# Substitutions in a minibinder against the YtzH-like protein

The starting design was a 73-residue helical minibinder directed at the YtzH-like protein of Bacillus taeanensis. All structures and binding outcomes were computed, not measured.

Target sequence: MNKYNLKKGVHFMPINNQDKIKLLHDLLEDHQLDCCGTASECEQIARLALSLIENGQLNYETNEILSQIKEYSISGSSHAELDTHIKNNQQYLTGWVSSLDQLT

Starting design: GLSLAARRAQRAAERVRWLRELFRAEANAEGLVVVTGLERAHDALEAEPTDDIEPFFQLMGETFTEWDRLASQ

In silico complex, binder last:
């Protein structure tokens, strides 16, 4: 396959914002429900939130929520007591999960 | 019933299955490598549930990042 046919013959769709939001919602809901998690979960939550912000297609209010989620997950990924961090943020998690649920 | 670790592993496996279906719908040769990796992770979690699911989340994140890279070419 030559270079020109590669681009024309490949239907490579990005994972859309709705699928990213759904995964982000589900990972945060796990923290909300389980009151525990792992550093890699936090890293994935941060990557998803940043990816959605950098996409630039979401409104200001949604990007502010995503920024809060990103800061929560970055803090969690380096936290000495991650389960305590998750428990201390339950009120925020409830609000974030609700906000993300409205977008899906 | 299932322990918390086992429930978390089961939910992780369901998410791997969901991601696999998204990639398979759009797969080309490079996407097929990603699908194969997700299938191995799913099978490993179902065969031997563990309370150490950290490597699974790393694989998920790398897979998601690779998908975004491929989609942006």
């Amino acid at each position: 396959m030559n270079k020109y046919n590669l681009k024309k013959g490949v239907h490579f769709m990005p994972i859309n914002n709705q699928d990213k939001i759904k995964l982000l919602h589900d990972l945060l809901e796990d923290h909300q429900l389980d009151c525990c998690g792992t550093a890699s979960e936090c890293e994935q939550i941060a990557r998803l939130a940043l990816s959605l912000i950098e996409n630039g297609q979401l409104n200001y209010e949604t990007n502010e929520i995503l920024s809060q989620i990103k800061e929560y997950s970055i803090s969690g990924s380096s936290h000495a007591e991650l389960d305590t961090h998750i428990k201390n943020n339950q009120q925020y998690l409830t609000g974030w999960v609700s906000s993300l649920d409205q977008l899906t | 019933g299932l322990s918390l670790a086992a429930r978390r592993a089961q939910r992780a496996a369901e998410r791997v299955r969901w991601l696999r279906e998204l990639f398979r719908a759009e797969a080309n040769a490079e996407g097929l490598v990603v699908v194969t990796g997700l299938e191995r992770a799913h099978d490993a979690l179902e065969a031997e549930p563990t309370d150490d699911i950290e490597p699974f989340f790393q694989l998920m994140g790398e897979t998601f990042t690779e998908w975004d890279r491929l989609a942006s070419q």

Binder helix 1 presented Arg8, Arg11 and Arg15 to an acidic patch formed by target Asp30, Asp34 and Glu41. Helix 3 ran from target Thr38 and Ser40, past Leu23 and Leu48, to a target loop containing Phe12, Met13, Pro14 and Ile15. Each design was compared with the template, the best design up to that point, and substitutions always refer to the binder.

## The helix 1 face and the end of helix 3

The predicted verdict on Arg8Tyr + Glu62Gln was greatly reduced binding. Arg8 had formed salt bridges with target Asp34 and Glu41 and a hydrogen bond to the Cys36 backbone, while Glu62 had no steady contact. No reliable pose emerged. Losing the arginine's charge was a plausible cause, though the substitutions were not separated.

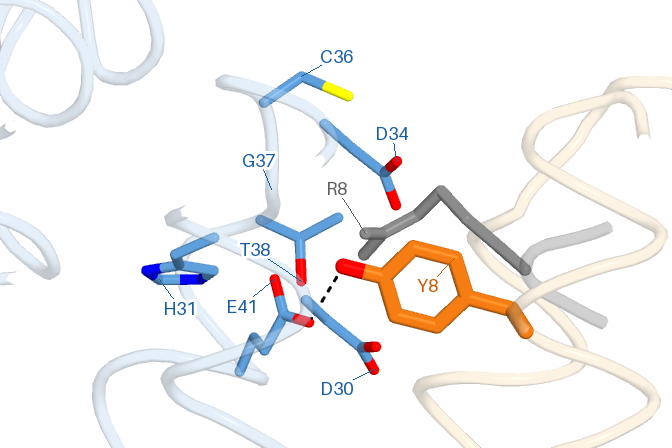
Arg8Tyr near target Asp34, Cys36 and Glu41, with the old side chain gray, the new one orange and target residues blue. Each close-up shows one of several predicted models, with close polar atoms joined by dashes; the text goes by what most predictions agree on, which may be fewer bonds.

Arg8Val was computed against the template and came out negative for binding. Its placement was uncertain, but a short hydrocarbon side chain could supply neither arginine's salt bridges nor its hydrogen bond.

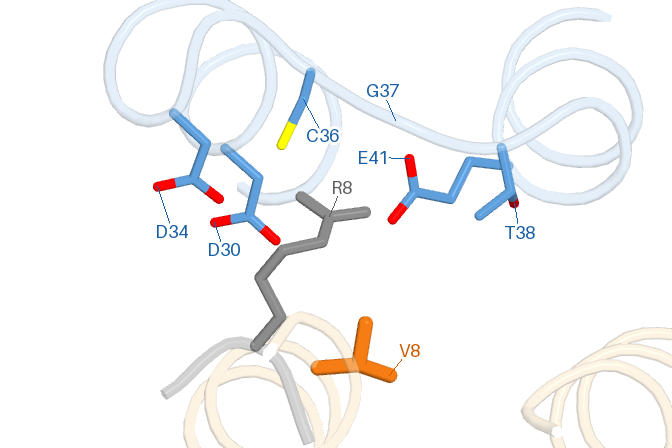
Arg8Val, laid onto the earlier design's pose, with target Asp34, Cys36 and Glu41.

With Arg15Gln + Leu70Pro installed, the binder was predicted to be far inferior. Arg15 had lain against target Leu23 and Asp26 and paired with Asp30, and Leu70 had rested on target Phe12. The pose was unresolved. Either the lost charge or a proline disturbing helix 3 could have been responsible.

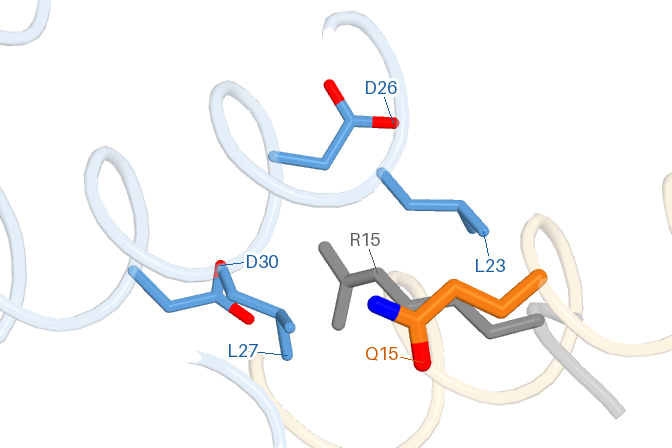
Arg15Gln beside target Leu23, Asp26 and Asp30.

Phe23His + Asp68Pro yielded a binder expected to grip less firmly than the template. Phe23 had contacted target Ile15, and Asp68 had formed a salt bridge with target Lys20. With no dependable pose, the more polar ring, the missing acid and the helical proline all remained possible causes.

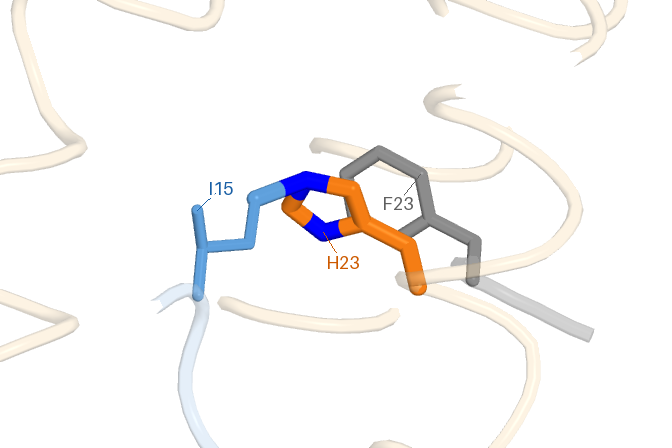
Phe23His beside target Ile15.

For Arg8Gln, the computed verdict was reduced binding, with no settled pose. Glutamine can donate hydrogen bonds but is neutral, which suggested that polarity alone could not replace the pairing with target Asp34 and Glu41.

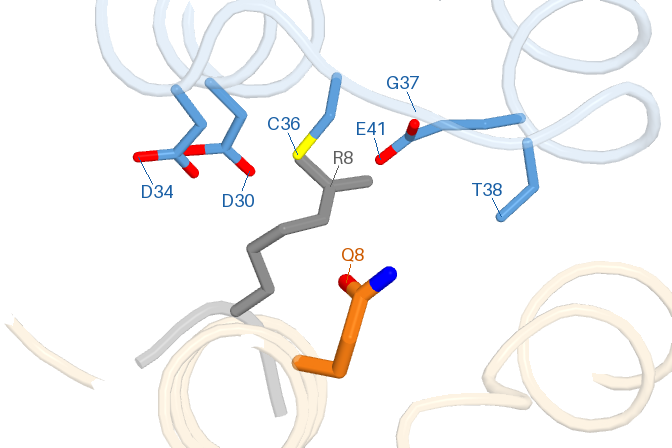
Arg8Gln near target Asp34, Cys36 and Glu41.

Computed against the template, Arg11Glu + Ala71Lys was strongly negative for binding. Arg11 had bridged target Asp30 and Asp34, and Ala71 had sat against target Pro14. The complex could not be placed reliably. Glutamate may have been repelled by the aspartates, or lysine may have crowded the loop.

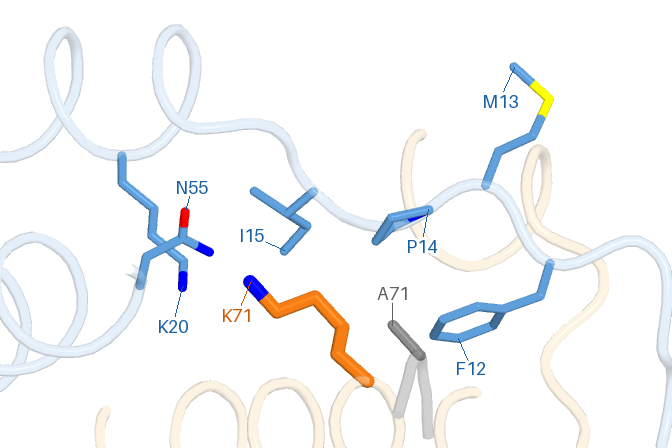
Ala71Lys near target Phe12, Pro14 and Ile15.

With Arg8Lys in place, the modelled binder proved inferior and lacked a trustworthy pose, despite keeping the charge. Together with valine and glutamine, this suggested that target Asp34, Cys36 and Glu41 favored arginine's reach and its flat guanidinium group, which can engage several partners at once.

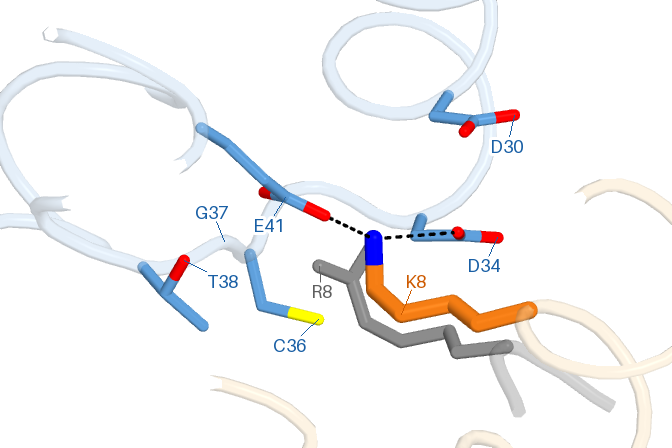
Arg8Lys near target Asp34, Cys36 and Glu41.

## The target's Phe12 loop and neighboring helix

Glu26Asn yielded a binder predicted to grip far more firmly, and it became the template. At the end of helix 1, Glu26 had lain against target Met13, whereas Asn26 met Phe12, as Phe23 now did too. Phe57 gained contact with target Gln44, the Gly61 backbone hydrogen bond moved from Gln44 to Arg47, and Phe64 left target Ile15. The shorter, neutral amide may have let the binder settle differently against the loop.

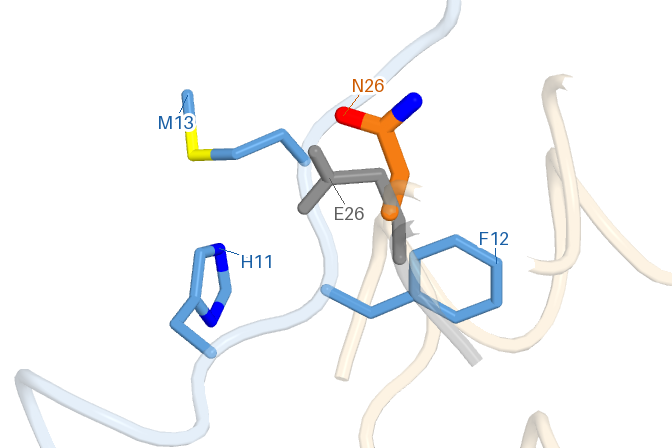
Glu26Asn beside target His11, Phe12 and Met13.

The modelled verdict on Arg8Lys + Met60Ser was greatly reduced binding, without a credible pose. Lysine had already been unfavorable on the earlier template. Serine probably added a cost, being too small to cover target Leu23 and Gln44 as Met60 had.

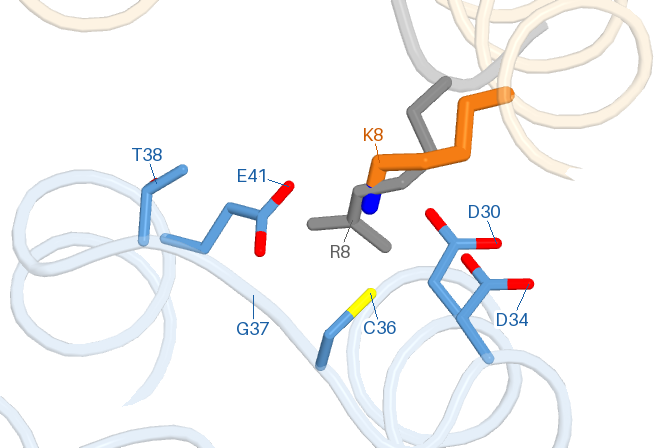
Arg8Lys with target Asp34, Cys36 and Glu41.

Trp18Ala + Asn28Pro was computed to be strongly negative for binding. Trp18 had spread across target Asp19, Lys22 and Leu23, whereas alanine made no steady contact. In the binder's loop, Pro28 kept target Phe12 and added Val10. Arg8 also lost its hydrogen bond to the target Cys36 backbone. Removal of the broad indole ring seemed the likelier cause, but was not tested alone.

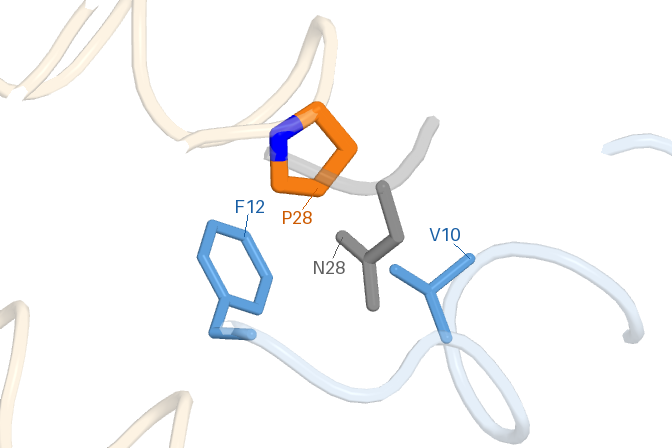
Asn28Pro beside target Val10 and Phe12.

With Arg15Gln + Arg40Ala installed, the binder was expected to be far inferior, and its pose was undetermined. Arg40, on helix 2, had no steady target contact. Both designs containing Gln15 had now fared badly, pointing to the salt bridge with target Asp30, although neither isolated it.

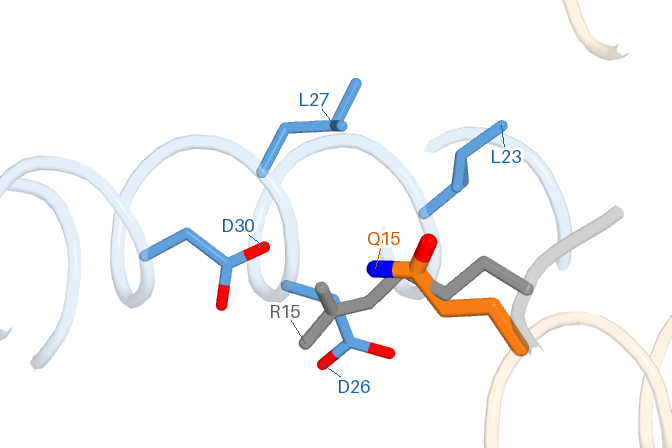
Arg15Gln with target Leu23, Asp26 and Asp30.

## Helix 3 and the binder's loop

Phe64Trp yielded a binder modelled to grip far less firmly. Phe64 had contacted target Leu23 and Leu48, while tryptophan touched Ile15, Arg47 and Leu48. Elsewhere, Trp18 lost target Leu23, Phe23 traded Phe12 for Ile15, and Phe57 lost its packing against Gln44. The larger ring may have shifted the binder out of register.

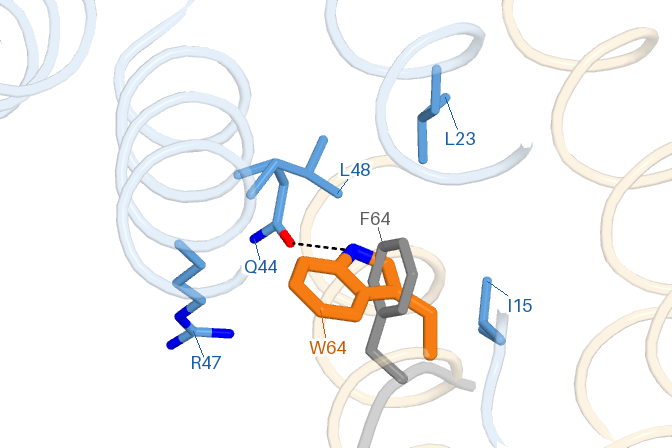
Phe64Trp among target Ile15, Leu23, Arg47 and Leu48.

The predicted verdict on Asn28Asp + Ile53Ser was much weaker binding. Asp28 lost asparagine's contact with target Phe12, and Ser53 only grazed target Thr38, where isoleucine had covered Thr38 and Glu41. Phe23, Phe57 and Met60 also lost nonpolar contacts. Both ends of the interface appeared to loosen, so neither substitution could be singled out.

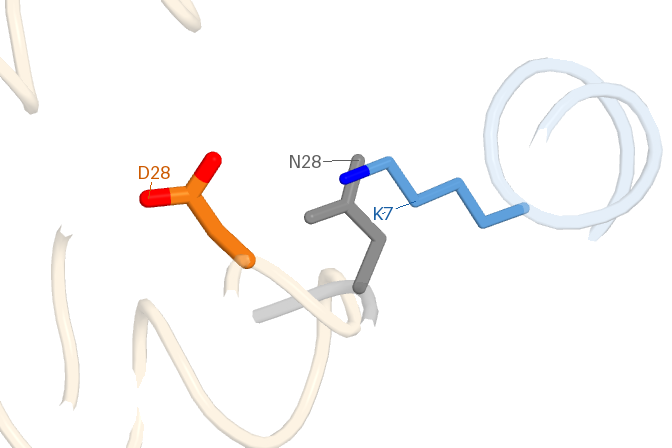
Asn28Asp with target Lys7, the old binder laid onto the new pose.

Computed against the template, Glu54Gln was strongly negative for binding. Glu54 had hydrogen-bonded to target Thr38 and Ser40, whereas glutamine merely rested against them. Phe23 and Asn28 also lost target Phe12. A carboxylate is a stronger acceptor than an amide, which probably suited these hydroxyl-bearing residues.

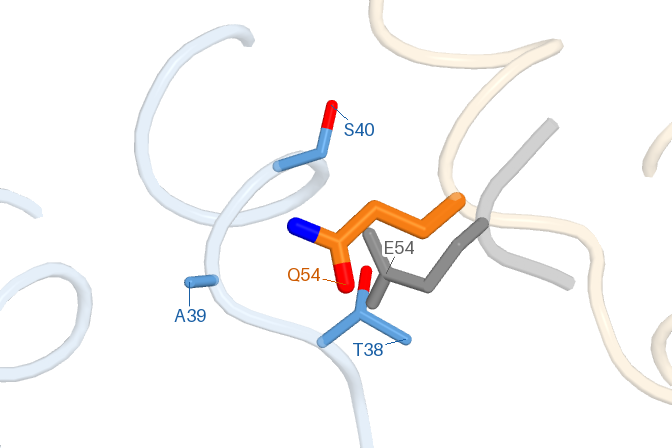
Glu54Gln beside target Thr38, Ala39 and Ser40.

With Phe57Leu + Met60Tyr installed, the predicted binder was far inferior. Phe57 had spanned target Leu27, Ser40, Glu41 and Gln44, but leucine retained only Glu41. Tyr60 kept methionine's partners, target Leu23 and Gln44, and Asn28 lost Phe12. Reduced coverage at position 57 was a reasonable explanation, though tyrosine's bulk could have contributed.

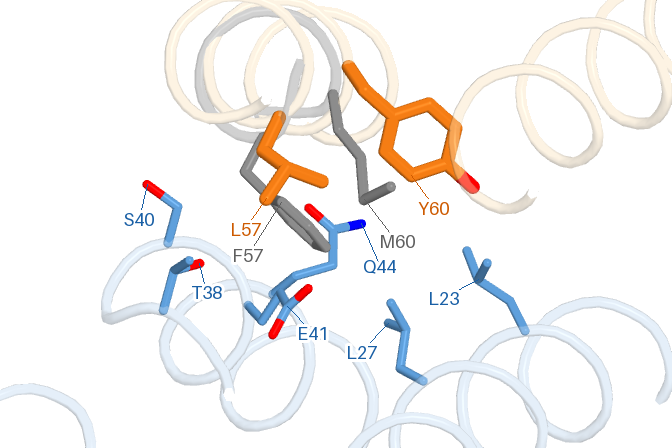
Phe57Leu + Met60Tyr among target Leu23, Leu27, Ser40, Glu41 and Gln44.

Ile53Pro + Phe64Leu yielded a binder expected to grip more firmly, and it became the template. Pro53 gave up target Glu41 and only brushed Thr38, while Leu64 kept target Leu48 and exchanged Leu23 for Arg47. Glu54 gained a hydrogen bond to the target Ser40 backbone, though Phe57 lost packing against Leu27 and Gln44. Proline may have suited the start of helix 3, or leucine may have fitted more easily; the pair shared the credit.

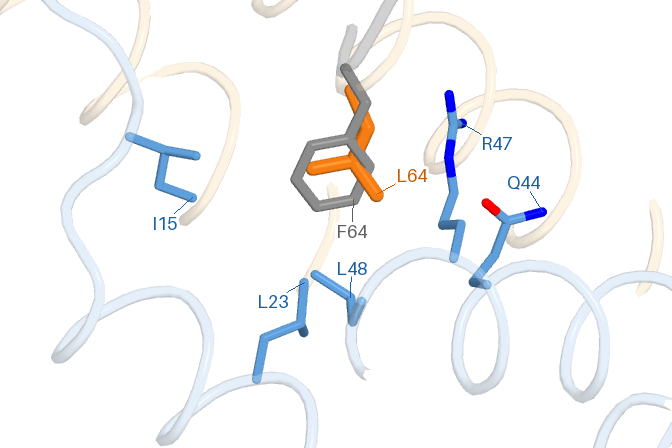
Phe64Leu among target Leu23, Arg47 and Leu48.

The computed verdict on Asn26Ser was greatly reduced binding. In this template Asn26 only lightly touched target Phe12 and Met13, and serine did much the same while also brushing His11. The Gly61 backbone hydrogen bond to target Arg47 disappeared. The local contacts did not explain so large an effect, but shortness and neutrality were evidently not enough at position 26.

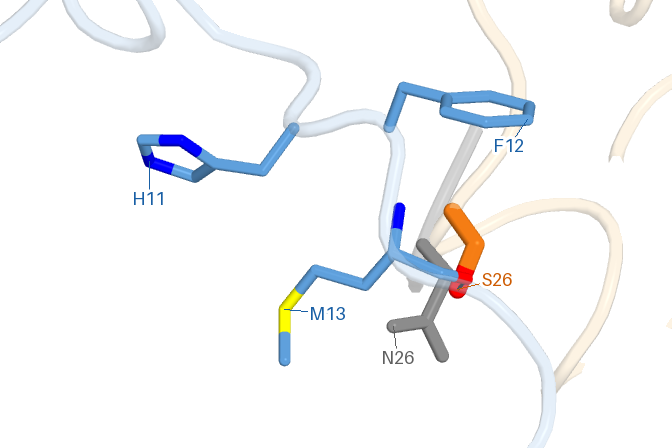
Asn26Ser beside target His11, Phe12 and Met13.

## What the target favored

The best design carried Glu26Asn + Ile53Pro + Phe64Leu. It was predicted to bind far better than the starting design, with a confidently modelled interface.

Final design: GLSLAARRAQRAAERVRWLRELFRANANAEGLVVVTGLERAHDALEAEPTDDPEPFFQLMGETLTEWDRLASQ

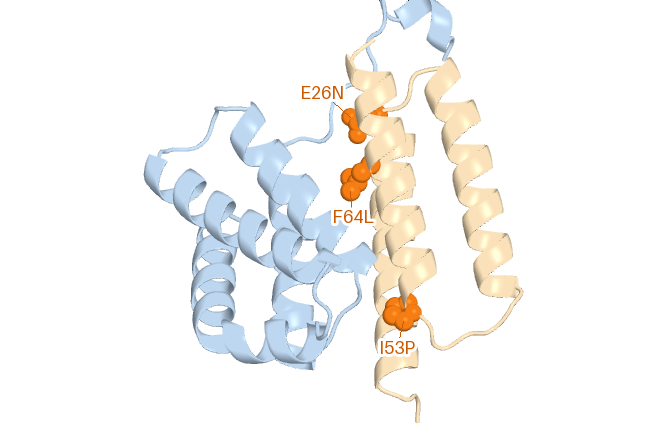
The final complex, with the target pale blue, the binder pale orange and side chains that differ from the start as orange spheres.

The predictions favored arginines facing target Asp30, Asp34 and Glu41, most clearly at binder position 8, where even lysine fell short. They also favored glutamate at 54 against target Thr38 and Ser40, and asparagine at 26 beside the Phe12 loop. Support for Arg11, Arg15, aromatic rings at 18 and 57, and methionine at 60 came only from paired substitutions, as did that for Pro53 with Leu64. Trp67 lay across target Phe12, Pro14 and Ile15 in both the starting and final designs, but was never varied.

The predictions argued against neutralizing Arg8 or Glu54, placing serine at 26, or enlarging position 64 to tryptophan. More tentatively, they discouraged an acid at 11, smaller side chains at 18, 57 and 60, and proline late in helix 3.